The target is a SnoaL-like domain-containing protein from Verrucomicrobiota.

Target sequence: MMSTEEVAMRLVELCKGTEWKKAVDELYANDIVSVEPHTVGNVPAEVKGIDRVRGKNDWWEKNMEVHDSKVSGPFVAGDTFVVRFDVDATDKNSKERMHTSEVGWWSSEQRKREKGTRSESDGHCRS

Starting minibinder: VINGPPKYNPQRLKDKLEEKGLKDSNGNPLIQKPPPSSEGQIQVLEVREEDVPKVIEAILEVAREAQQ

Co-folded model of the target and the binder:
């Protein structure tokens, strides 16, 4: 069972290595809630569930050409933490190049990711 | 495990950012309207590079308040 600080440091480590998918696989709860400050394209600002988060990451990787990135932190407060991202990327569709600084704020929870828990309904994870 | 944005008072964070004069790169408030629920719903903020340290401190202040 990882502490909040251990979770936060592992996230930063994986993000610095550009292993965003591995970070989601190792660290995110299956019932995670992800909230952006506004709608991005056709994706709602709030999405629930790890598969929808994976979809957002897949979209980003497919549509964005990253020229440089920097990950700073973590900054831990209790069971939450903050990470700073600095990104220089080009949107492949609009050809717009962006230099952005972003701040993410996450909550961690003291539970292991459940592998053996299975709902009889499996319709929630559709490609 | 990471389970989402923290619970916090969303108006408190908005007020603190405004007290510090923090805006996005277009001059808009970083939080243009309150999150839709009483739970903290903001996971990512786009921030001017020079303002990032102040935004982080504001978030940490709100986080510490929420744990009291």
């Amino acid at each position: 069972m990882m502490s909040t600080e251990e979770v936060a440091m592992r996230l930063v480590e994986l993000c610095k290595g550009t292993e965003w998918k591995k970070a989601v696989d190792e660290l995110y709860a299956n019932d995670i809630v992800s909230v952006e400050p506004h709608t991005v394209g056709n994706v709602p600002a709030e999405v629930k569930g790890i598969d929808r988060v994976r979809g957002k990451n897949d979209w980003w990787e497919k549509n964005m050409e990253v020229h440089d990135s920097k990950v700073s932190g973590p900054f831990v407060a209790g069971d939450t933490f903050v990470v700073r991202f600095d990104v220089d990327a080009t949107d492949k569709n609009s050809k717009e190049r962006m230099h952005t600084s972003e701040v993410g704020w996450w909550s961690s929870e003291q539970r292991k990711r459940e592998k053996g828990t299975r709902s009889e309904s499996d319709g929630h994870c559709r490609s | 495990v990471i389970n989402g944005p923290p619970k916090y008072n969303p108006q408190r964070l908005k007020d603190k950012l405004e007290e510090k004069g923090l805006k996005d790169s277009n001059g808009n408030p970083l939080i243009q309207k309150p999150p839709p629920s009483s739970e903290g719903q903001i996971q990512v903020l786009e921030v001017r590079e020079e303002d990032v340290p102040k935004v982080i401190e504001a978030i940490l202040e709100v986080a510490r308040e929420a744990q009291q």

All structures here are models, and every statement about binding is a prediction drawn from a modelled interface, not a measurement.

The first variant combined I2L, L45P and P53G and was predicted to bind far worse than its parent, the starting design. It could not be placed reliably on the target. Binder I2 had nestled among target V7, L27, Y28, F81 and W106, while binder L45 had paired its backbone with target V103. Proline lacks the amide hydrogen used in strand pairing, making L45P a plausible culprit, though glycine could also have loosened the second helix.

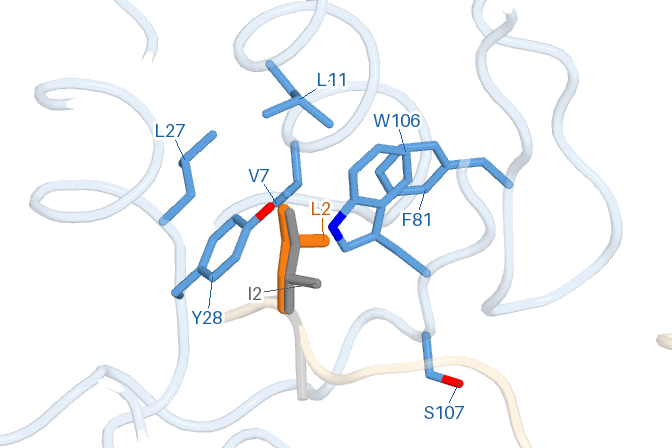
I2L near target V7, L27, Y28, F81 and W106, with the old side chain gray, the new one orange and target residues blue. Each close-up shows one of several predicted models, with close polar atoms joined by dashes; the text counts only contacts that most of the models share.

P6L, V52D and I59D together were predicted to weaken binding severely, again leaving the pose uncertain. From the second helix, binder V52 had rested against target R84 and V103, and I59 against target V82 and W105. Aspartates probably suited this largely nonpolar surface poorly. The loop swap also replaced a proline lying against target T80 and W105 to S107.

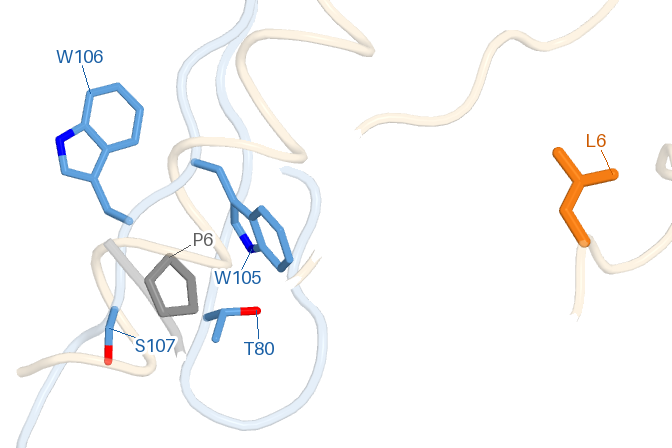
P6L, overlaid on the parent's pose, near target T80, W105, W106 and S107.

With Q41D, V44A and L45E, all in the binder's strand, predicted binding was worse. The pose shifted, binder residue 44 moved from target E102 to P37, and residue 45 lost its backbone bond to target V103. Binder E49 also ended up near the like-charged target D86. Disturbed strand pairing seemed the likeliest cause.

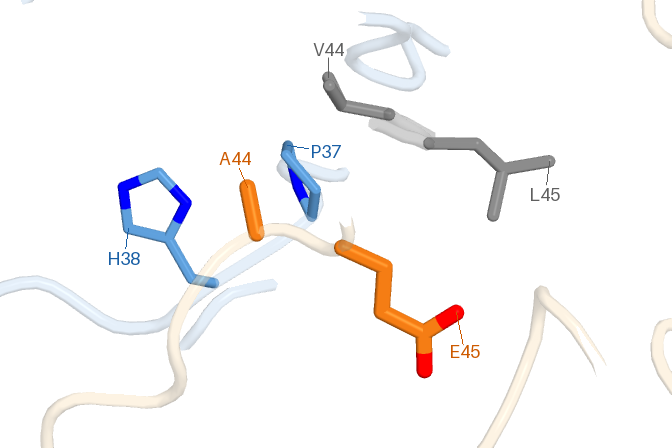
V44A and L45E near target P37 and H38, with the parent overlaid on the new pose.

A variant carrying N3S, G4Q and I59Y was predicted to bind worse. Binder N3 had hydrogen-bonded to target V33, S107 and E109, and G4 to the backbone of target S107; neither replacement kept these bonds. The tyrosine retained target V82 and W105 and added V103, and binder I42 gained backbone pairing with target V33 and V35, but apparently this did not offset the loosened N-terminal loop.

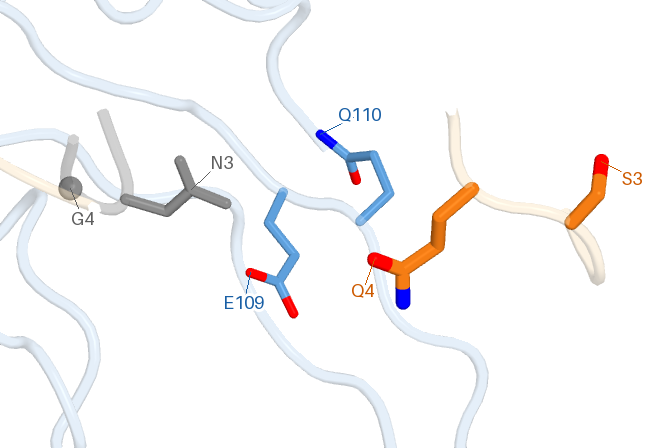
N3S and G4Q near target E109 and Q110, with the parent overlaid on the new pose.

V44H, E46P and V52A left predicted binding about the same, and the parent was kept. The histidine hydrogen-bonded to target E36 and lay against E102 and G104, a sensible match for an acidic patch. The alanine kept target R84 but no longer reached V103, while position 46 remained peripheral. Gains and losses may have cancelled.

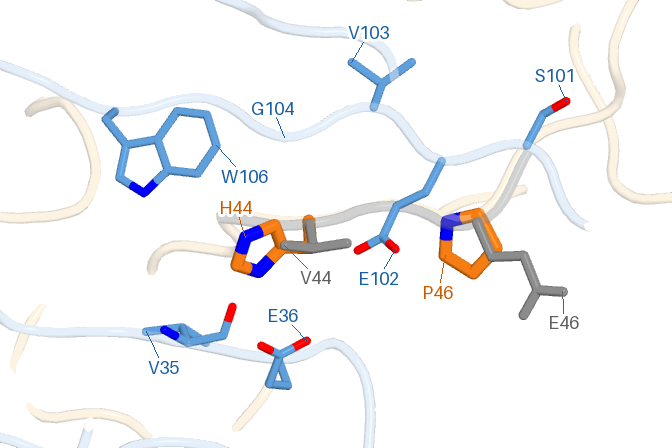
V44H and E46P near target V35, E36, S101, E102, G104 and W106.

The combination of V52S, I56L and Q67G was predicted to weaken binding. Binder positions 52 and 56 both lost target V103, although the leucine still met F75 and V82. Glycine gave up the hydrogen bond from binder Q67 to the backbone of target A77. The helix had probably lost grip at both ends.

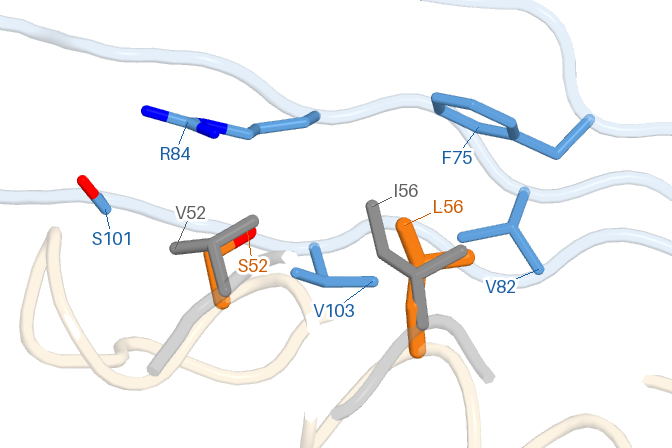
I56L and V52S near target F75, V82, R84, S101 and V103.

Swapping in V1M, Q41E and I42V made no appreciable difference to predicted binding. Binder M1 stayed against target A29, lost R111 and R113, and traded a backbone bond with target E109 for one with S108. Binder positions 41 and 42 only grazed the target in this pose, which may explain their tolerance.

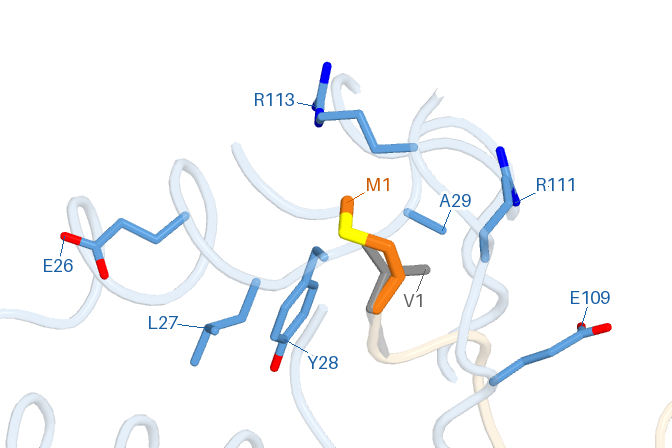
V1M near target A29, E109, R111 and R113.

V44I, V52M and A63V gave a variant predicted to bind worse. The methionine preserved contact with target R84 and V103, and the valine settled against target T80. However, the isoleucine lost target E102, and binder Q43 lost its side-chain hold on target V35. The added bulk seemed to have unsettled the strand.

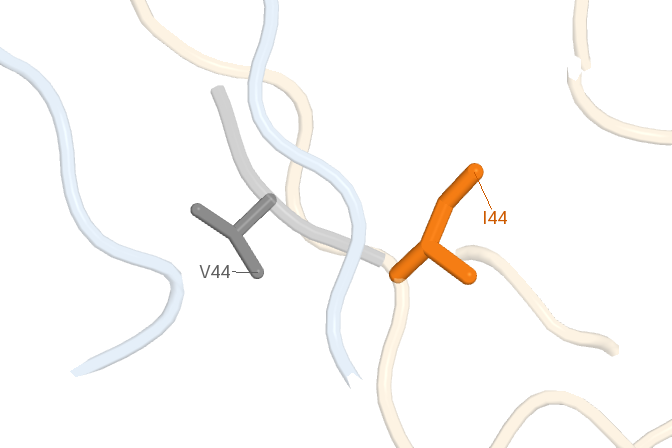
V44I, with the parent overlaid on the new pose and no target residue close enough to draw.

Predicted binding also fell with E46L, I56V and L60V, and the model gave no dependable placement. Binder I56 had covered target F75, V82 and V103, with L60 also leaning on F75. Shortening both could have left this hydrophobic patch underfilled, although there were no new contacts to confirm it.

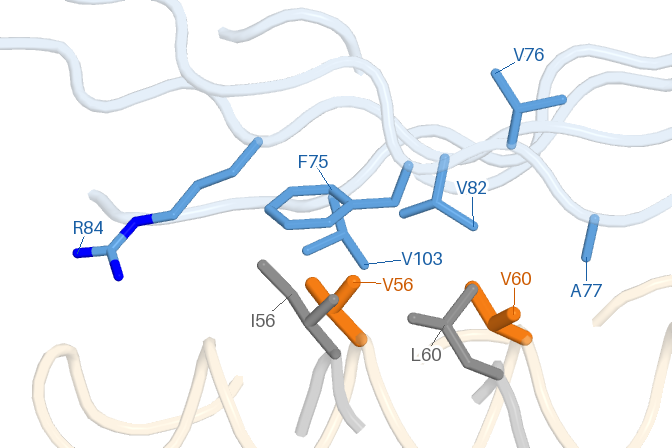
I56V and L60V near target F75, A77, V82 and V103.

The variant with I42F, E49M and L60I was predicted to bind much worse, with no trustworthy pose. Of these binder positions, only L60 had made a firm contact, with target F75. A β-branched isoleucine may have fitted the helix less well there, but the contacts did not explain so large a drop.

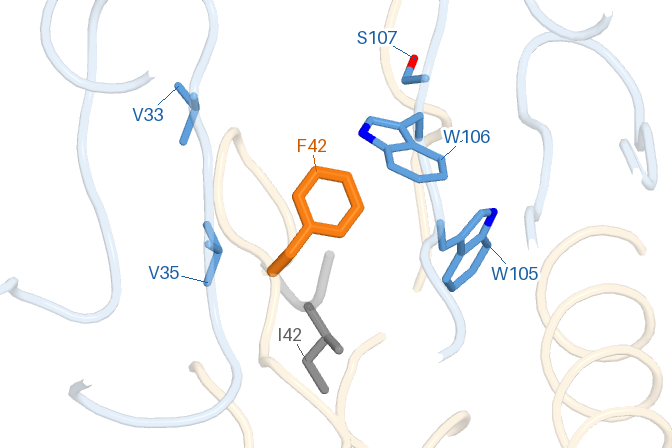
I42F, overlaid on the parent's pose, near target V33, V35, W105 and W106.

P6E, I42F and V52A together were predicted to bind about as well as the parent. Binder residue 6 came away from the target, while F42 lay against target W105 and bonded to it through the backbone. Binder E39 gained a salt bridge to target K48 but also approached the acidic target E46. Phenylalanine at 42 was thus tolerable, at least in this company.

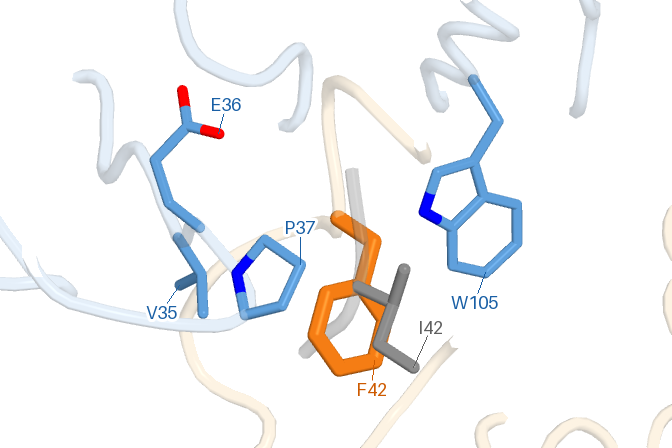
I42F near target V35, E36, P37 and W105.

L45A, E49Q and A63D were predicted to weaken binding sharply, and the pose was unresolved. Binder L45 had bonded to target V103 through its backbone, which alanine could in principle also do, so its side chain may have supported the binder's fold. The aspartate would also have placed a charge beside target A77 and T80.

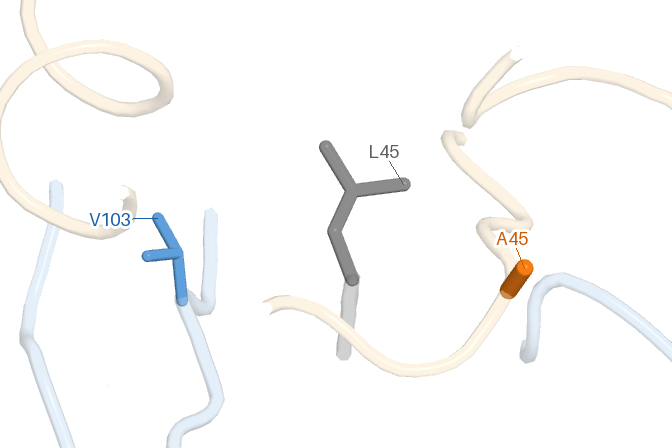
L45A, overlaid on the parent's pose, near target V103.

With Q43L, V47L and I56M, the binder was predicted to bind worse. Binder Q43 had formed backbone bonds with target V35 and W105, whereas leucine merely rested against W105. The backbone bonds from binder 47 to target S101 and from L45 to target V103 disappeared too. Since the methionine kept the contacts of I56, the strand was the likelier source of the loss.

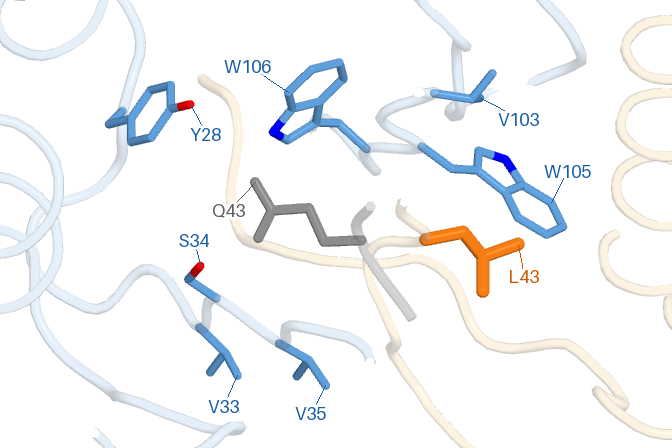
Q43L near target V33, S34, V35, W105 and W106.

P5V, P6A and V52I lowered predicted binding. The binder's prolines had lain against target V33, V35, T80 and W105 to S107, and neither replacement held on, perhaps because the loop became more flexible. The isoleucine added contact with target S101, and binder E49 formed a salt bridge with target R84, evidently without compensating.

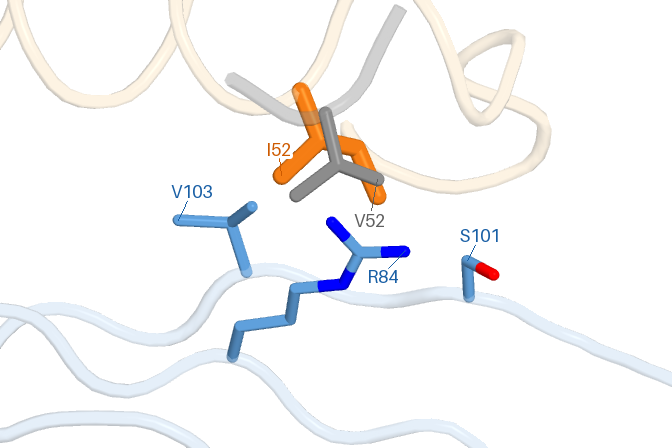
V52I near target R84, S101 and V103.

Y8F, S38D and G40P were predicted to strengthen binding, and this variant became the parent. Without the hydroxyl, binder F8 kept target W105 and also reached T80. Binder P40 met target V35 where glycine had made no lasting contact, while D38 stayed clear. Binder Q41 now paired with the backbone of target V33, as the N-terminus gave up some packing. Proline may have ordered the approach to the strand, though no swap was tested alone.

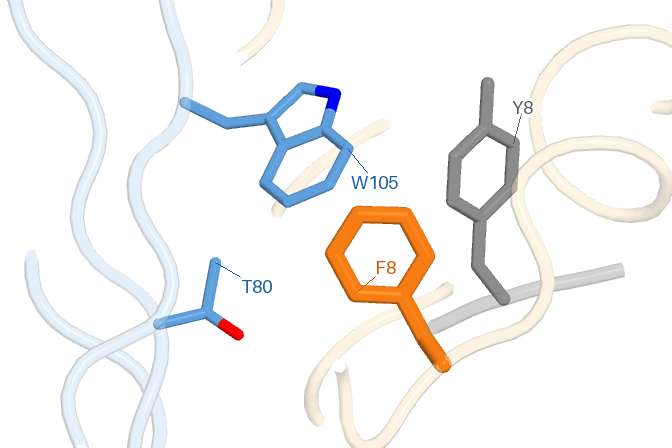
Y8F near target T80 and W105.

Adding E39Q, I42V and V44H to that parent gave a variant predicted to bind better, and these swaps were kept. The pose shifted, and binder Q39 hydrogen-bonded to the backbone of target D31, an acidic neighbor that glutamate may have suited less well. Binder V42 lost target Y28 but retained the parent's packing against I32, S34 and W106 and its backbone pairing with V33 and V35. Binder H44 stayed with target V35 and E36, exchanging P37 and E102 for W106. I42V and V44H had each appeared in neutral variants, so the gain may have come from E39Q or from the new context.

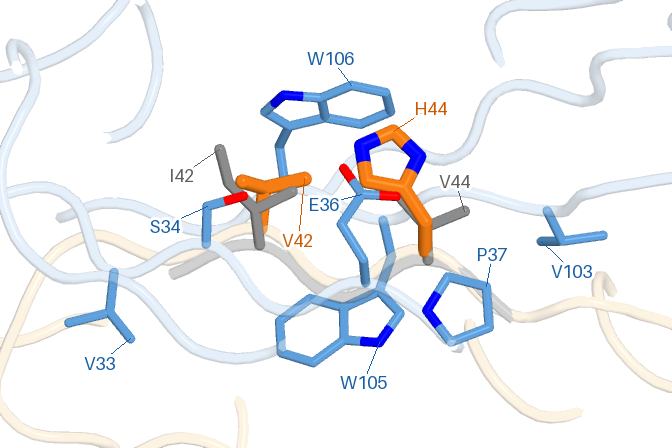
I42V and V44H near target V33, S34, E36, P37 and W106.

This last variant was the best overall. It carried Y8F, S38D, E39Q, G40P, I42V and V44H, had a confidently modelled interface, and was predicted to bind far better than the start.

Final minibinder: VINGPPKFNPQRLKDKLEEKGLKDSNGNPLIQKPPPSDQPQVQHLEVREEDVPKVIEAILEVAREAQQ

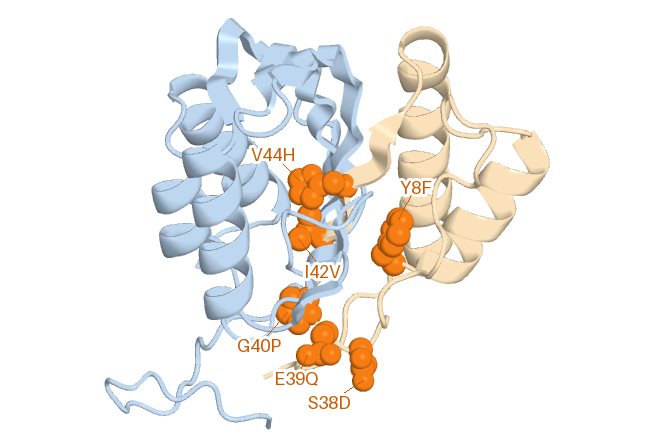
The final complex, with the target pale blue, the binder pale orange and side chains that differ from the start as orange spheres.

For this target, the predictions favor a binder segment from residues 40 to 47 that pairs its backbone with target V33 and V35 on one side and S101, V103, W105 and S107 on the other. The best design entered it through a neutral Q39 and a rigid P40, placed a compact hydrophobe at 42 and histidine beside target E36, and kept Q43, L45 and V47. The predictions also favor a nonpolar helix face, with binder V52, I56, I59 and L60 covering target F75, V82, V103 and W105, a small A63, and an aromatic F8 against target T80 and W105. Alanine was tolerated at binder 52, and the first few residues made no firm contact in the final pose. Although the swaps always came in groups, the predictions argue against aspartates on the helix face, replacing binder L45, reshaping I56 or L60, and changes that cost the strand its backbone bonds.